Biochemist: How does a small binder grip a site made mostly of loops, where prolines and phenylalanines lie beside charged side chains? The target is a DUF1993 domain-containing protein from Sphingomonadales.

The target sequence is: MPISLYDALVPSWLQIAQAVRGLLDKAEGWCTEKGVAESEILNARLADDMFPLTFQIASVANHSFGAIKGARAGVFSPVPPATPPASIADLKAILDEAIAGLKQVTAEEMEGFIGRDMRFSVPAHGIEMPFTAENYLLSFAQPNFYFHATTAYDILRARGVELGKRDFLGAVRIKAD

The starting minibinder is: GLDPEDLAELEAILRESETKDPTPTAYEAWRLSYDAEAKGVTDFTPEEKAMYRRIFAPFERDM

Structural biologist: It has to cover nonpolar surface without stranding polar groups. Every structure and binding outcome here is computed, not measured. Each variant changes the template, meaning the best binder so far.

Biochemist: I can only afford variants that improve predicted binding. Does M63I qualify?

Structural biologist: The binder's terminal Met63 rests against target Phe51 and His125. It doesn't qualify; predicted binding falls. Isoleucine only grazes Phe51 and loses His125, probably because it lacks methionine's reach.

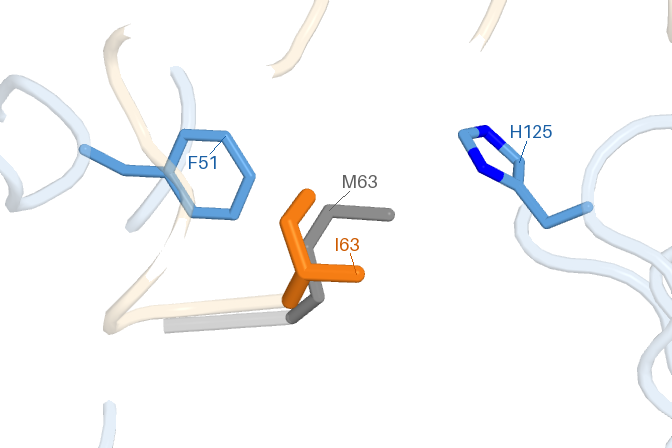
M63I beside target Phe51 and His125, with the old side chain gray, the new one orange and target residues blue. Only one of the repeated predictions is pictured each time, with dashes for its possible hydrogen bonds; the text goes by what most predictions agree on, which may be fewer bonds.

Biochemist: Is predicted binding better after W30N+D62W?

Structural biologist: Trp30, in binder helix 2, covers target Phe55 and Pro78 through Pro81, hydrogen-bonding to the Pro78 backbone. Binder Asp62 meets target Met50 and Phe51, bonding to the latter's backbone. No, it's much worse. Asparagine hardly reaches the target, and the new tryptophan lies on target Asp49 and Met50. Both hydrogen bonds vanish, so either change could be responsible.

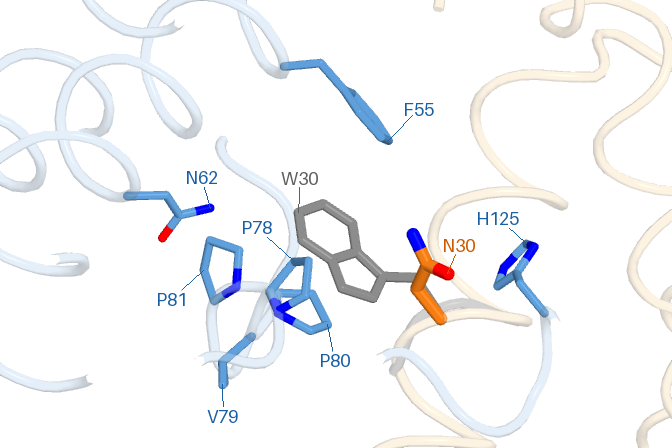
W30N with target Phe55, Pro78 through Pro81 and His125.

Biochemist: Tell me plainly whether Y34D helps or harms.

Structural biologist: Tyr34, further along helix 2, lies against target Val79 and Pro80. The change harms predicted binding badly, leaving no reliable pose. A short, charged side chain is probably a poor cover for that nonpolar patch.

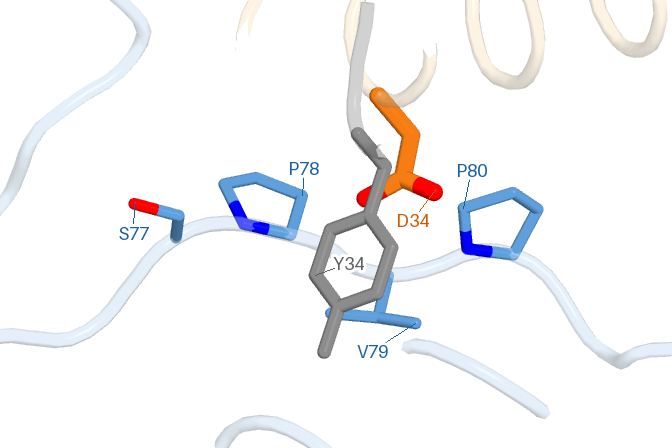
Y34D with target Ser77 through Pro80.

Biochemist: Where does P58K land relative to the template?

Structural biologist: Pro58, in the binder's tail, just brushes target Asp49. The variant is predicted above the template and replaces it. Lysine contacts target Asp48 and Asp49, forming a salt bridge and a backbone hydrogen bond with Asp48. These likely outweigh the nearby positive charge of target Arg45.

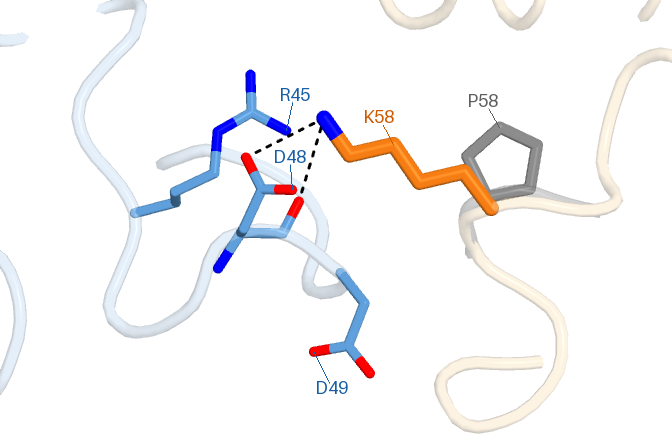
P58K with target Arg45, Asp48 and Asp49.

Biochemist: Does E37Q+M63Q earn a place in my budget?

Structural biologist: Glu37, in helix 2, touches target Pro123, while Met63 spans target Phe51 and His125. It doesn't; predicted binding drops sharply, with no trustworthy pose. A polar amide may suit those rings poorly, but this pair can't separate the changes.

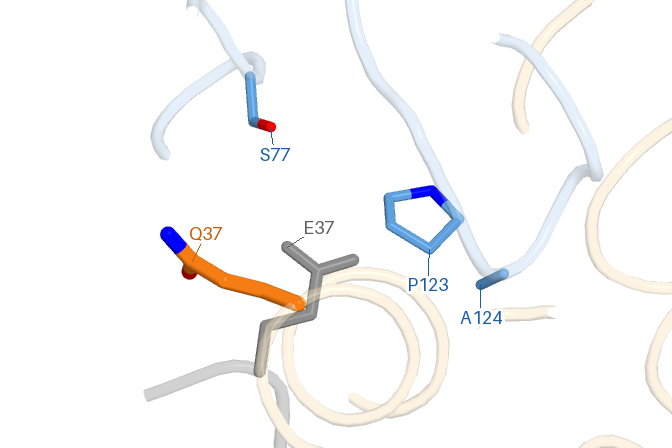
E37Q, overlaid on the earlier design's pose, with target Ser77, Pro123 and Ala124.

Biochemist: Is P24V+Y52F better, or not?

Structural biologist: Pro24, in helix 2, has no stable target contact; Tyr52, in helix 3, sits on target Ala124. Better, by prediction, so this becomes the template. Valine also makes no lasting contact, phenylalanine keeps Ala124, and binder Tyr27 gains packing against target Pro81. The contacts don't really explain the improvement.

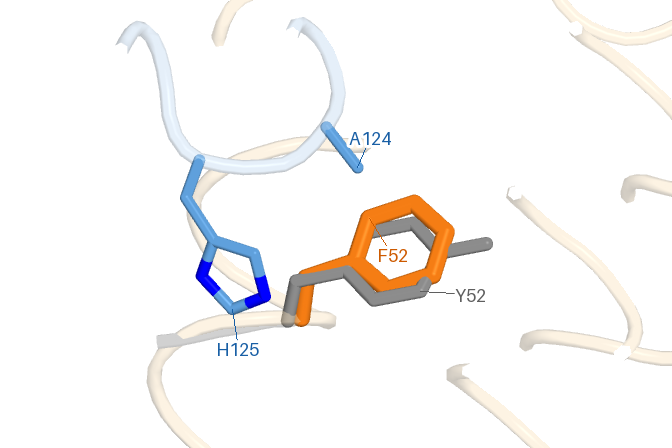
Y52F with target Ala124 and His125.

Biochemist: Does W30F+R31K+F44H help or harm?

Structural biologist: Trp30 covers target Phe55 and the proline-rich loop. Its neighbor Arg31 lies on target Pro80 and hydrogen-bonds to the Pro80 and Pro81 backbone. Binder loop residue Phe44 covers target Pro123 and Ala124. The predicted harm is large. On the target, phenylalanine now meets only His125, lysine only Pro80 and histidine only Pro123. The lost backbone bonds plausibly contribute.

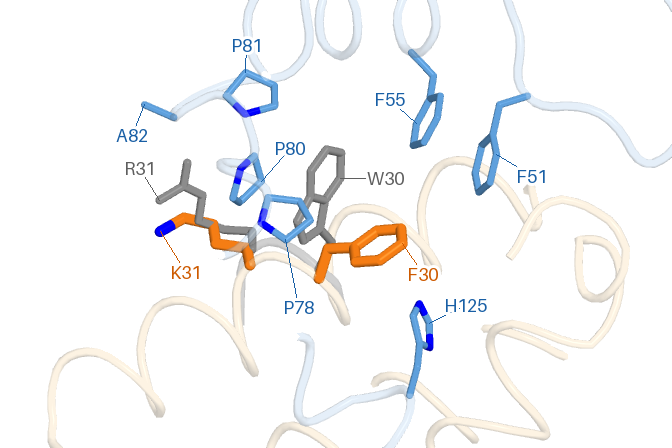
W30F+R31K with target Phe51, Phe55, Pro78, Pro80, Pro81 and His125.

Biochemist: Where does R31W+F59D+D62S land?

Structural biologist: Arg31 and Asp62 both bond to target backbone, and Phe59, in the tail, covers target Asp49, Met50 and Phe51. It is predicted far below the template, without a dependable pose. Aspartate might repel target Asp49, though any of the changes could matter.

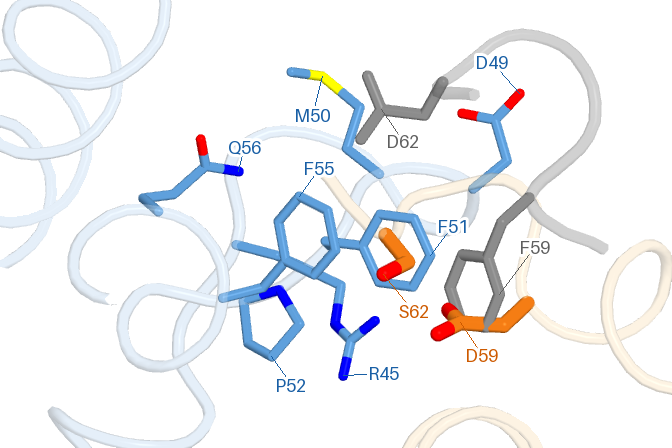
F59D+D62S, overlaid on the earlier design's pose, with target Arg45 and Asp49 through Pro52.

Biochemist: Is A26V+F44V worth paying for?

Structural biologist: Ala26, in helix 2, makes no consistent contact; Phe44 covers target Pro123 and Ala124. No, predicted binding falls steeply. Val26 reaches target Phe51 and Phe55, but Val44 keeps only Pro123, and binder Thr23 and Lys58 lose hydrogen bonds. Redistributing the bulk may shift the binder's seating.

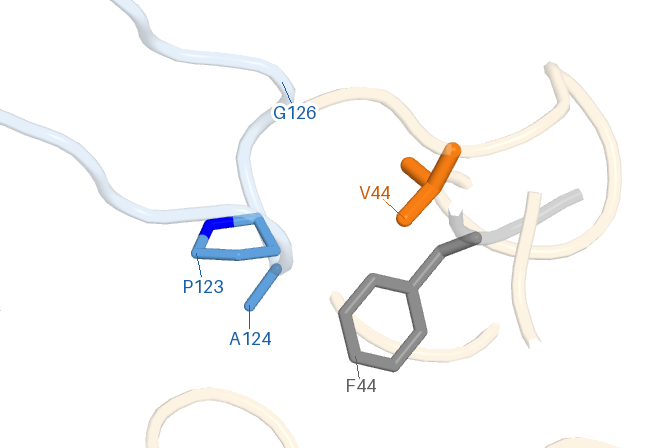
F44V with target Pro123, Ala124 and Gly126.

Biochemist: Is binding better after R31I alone?

Structural biologist: Arg31 both rests on the target's proline-rich loop and bonds to its backbone. No, the prediction is much worse. Isoleucine still touches target Pro80 but has no side-chain donor. Prolines offer backbone carbonyls as acceptors, and arginine's bonds to them appear to matter.

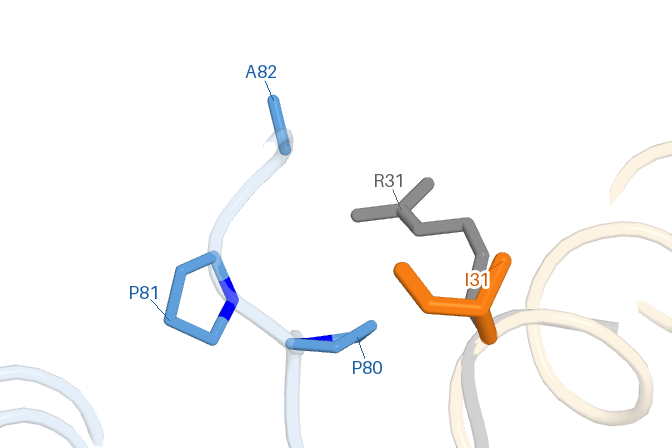
R31I with target Pro80, Pro81 and Ala82.

Biochemist: Plainly, does F56R+F59Y help?

Structural biologist: Phe56, in helix 3, lies against target Phe51 and His125; Phe59 covers target Asp49 through Phe51. It harms predicted binding greatly. Arginine keeps both partners, tyrosine trades Asp49 for target Arg45 and Pro52, and binder Lys58 loses its backbone bond to target Asp48. Placing a charge among rings may be costly.

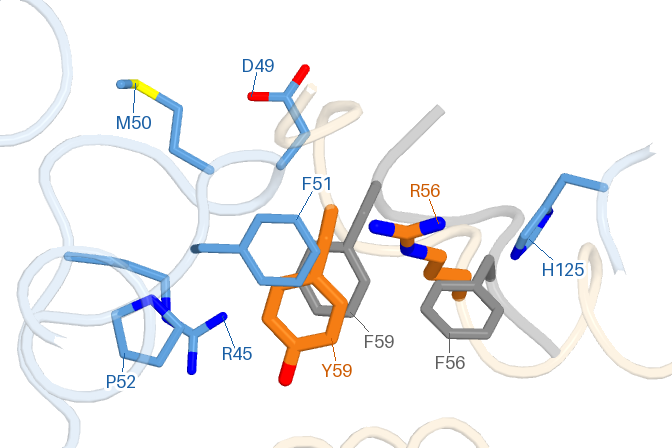
F56R+F59Y with target Arg45, Asp49 through Pro52 and His125.

Biochemist: How does Y27K+S33I+F56A compare with the template?

Structural biologist: Tyr27, in helix 2, lies along target Pro81, Thr83 and Pro84, bonding to the Pro81 and Ala82 backbone. Ser33 skims target Ala124, and Phe56 meets target Phe51 and His125. The prediction is far below it, with no credible pose. Removing two interface rings is a likely cause.

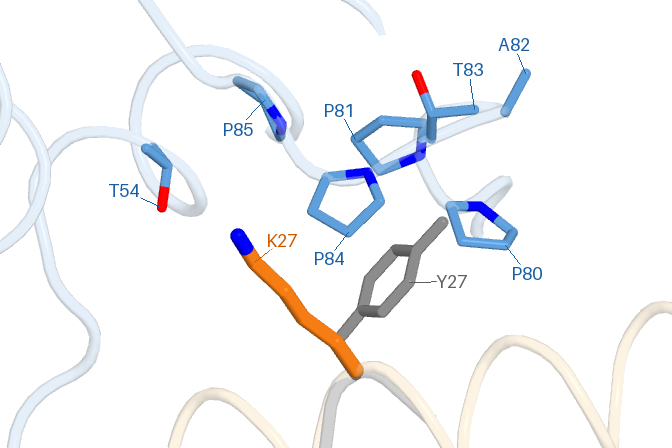
Y27K, overlaid on the earlier design's pose, with target Pro80 through Pro85.

Biochemist: Does F52M+K58E+F59W qualify for my budget?

Structural biologist: Phe52 touches target Ala124, Lys58 pairs with target Asp48, and Phe59 covers target Asp49 through Phe51. It doesn't; predicted binding plunges. Methionine adds target His125, glutamate pairs with target Arg45, and tryptophan spreads further, bonding to the target's Met50 backbone. Those gains may not repay losing the Asp48 bridge and putting an acid near two aspartates.

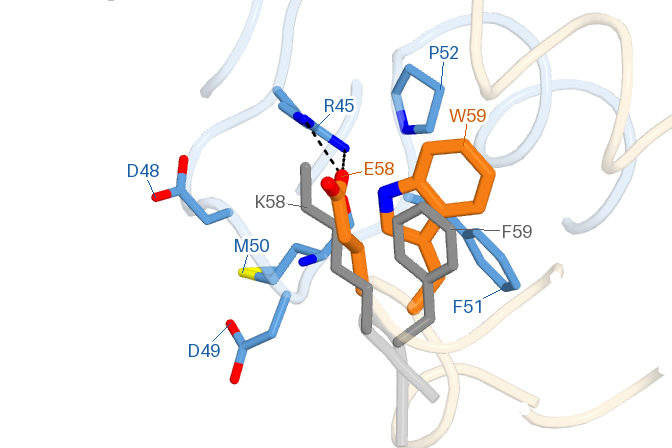
K58E+F59W with target Arg45 and Asp48 through Pro52.

Biochemist: Is T23S+E37Q+K49I an improvement?

Structural biologist: Thr23, in helix 2, hydrogen-bonds to target Arg45 and touches Pro52. Glu37 meets target Pro123, and Lys49, in helix 3, skirts target Pro123 through Gly126. Yes, predicted binding improves, making this the template. Serine keeps both contacts, glutamine adds a hydrogen bond to target Ser77, and isoleucine settles on target Ala124 and His125. Binder Asp21 gains a salt bridge with Arg45. The credit can't be divided, but M63Q now looks the likelier culprit in E37Q+M63Q.

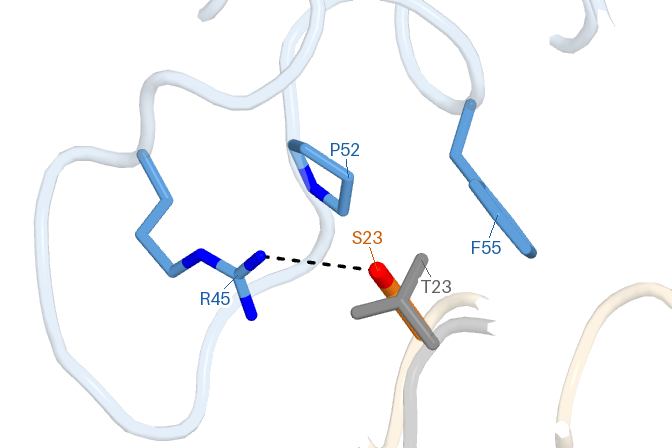
T23S with target Arg45, Pro52 and Phe55.

Biochemist: Does D21E+Y27K+R31S help or harm?

Structural biologist: Asp21, in a binder loop, pairs with target Arg45; Tyr27 and Arg31 bond to the backbone of the proline-rich loop. It does severe predicted harm, and no convincing pose emerges. Replacing both of those donors may release the loop.

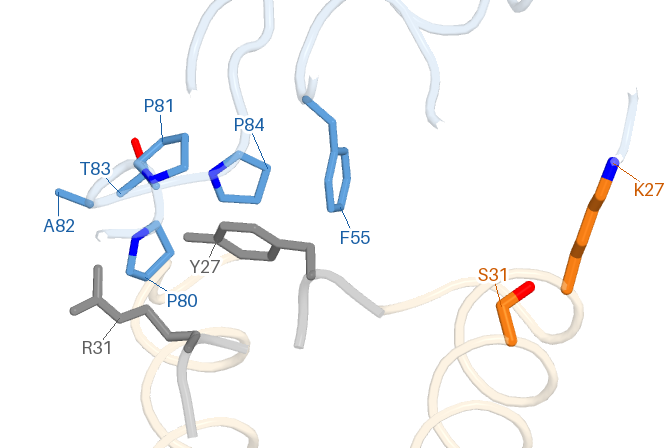
Y27K+R31S, overlaid on the earlier design's pose, with target Phe55 and Pro80 through Pro84.

Biochemist: Where does Y34Q+K58H land?

Structural biologist: Tyr34 covers target Val79 and Pro80, and Lys58 pairs with target Asp48. Below the template, by prediction. Glutamine keeps both contacts, while histidine bonds to the Asp48 backbone without a salt bridge. Losing the ring or the charge could explain it.

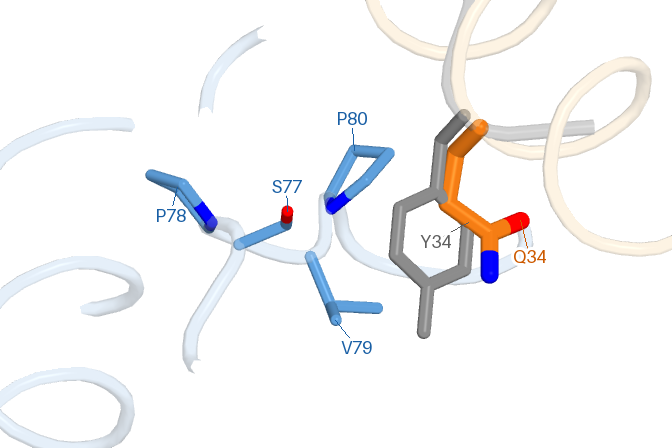
Y34Q with target Ser77 through Pro80.

Biochemist: Should I budget for Y34F+F44R+F52Y?

Structural biologist: Tyr34 lies on target Val79 and Pro80, Phe44 on target Pro123 and Ala124, and Phe52 on that same alanine. No, predicted binding falls heavily and the pose is unresolved. Tyr52 was tolerated in the starting design, so suspicion falls on arginine at a nonpolar patch, or on the hydroxyl lost from position 34.

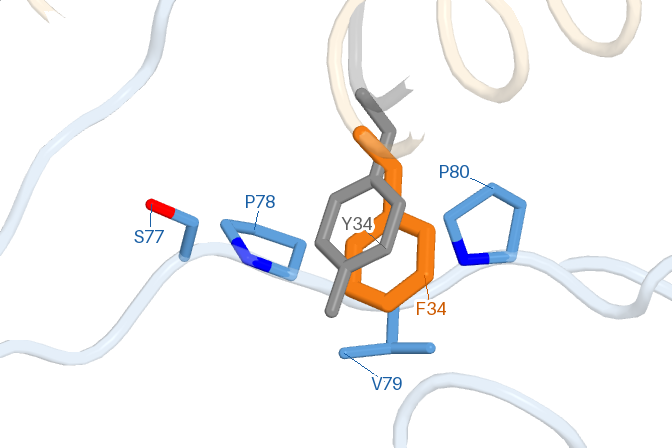
Y34F with target Ser77 through Pro80.

Biochemist: Which design comes out best?

Structural biologist: The one carrying T23S+P24V+E37Q+K49I+Y52F+P58K. It has a confidently modelled interface and is predicted to bind far better than the start.

Its sequence is: GLDPEDLAELEAILRESETKDPSVTAYEAWRLSYDAQAKGVTDFTPEEIAMFRRIFAKFERDM

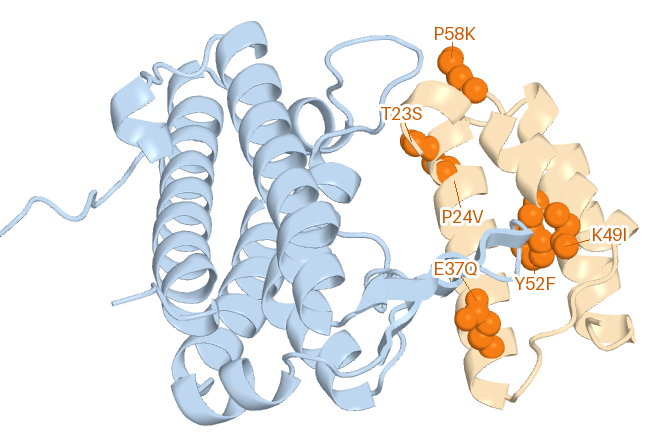
The final complex, target pale blue and binder pale orange, with side chains that differ from the start as orange spheres.

Biochemist: What does this target want from a binder?

Structural biologist: The predictions favor rings and hydrogen-bond donors along target Phe55 and the proline-rich loop, supplied by binder Tyr27, Trp30, Arg31 and Tyr34. They favor nonpolar side chains at binder positions 44, 49 and 52 against target Pro123 through His125, with binder Phe56, Phe59 and a long Met63 around target Phe51.

Among polar contacts, they favor binder Lys58 and Arg61 facing target Asp48 and Asp49, binder Asp21 and Ser23 facing target Arg45, binder Gln37 at target Ser77, and binder Asp62 at the target's Phe51 backbone.

Single changes give the firmest evidence: in these models, keep Lys58, and avoid an acid at 34, a purely nonpolar residue at 31 or isoleucine at 63. Combined changes suggest, less certainly, that the interface rings shouldn't be shrunk or replaced with charges, even when new contacts appear elsewhere.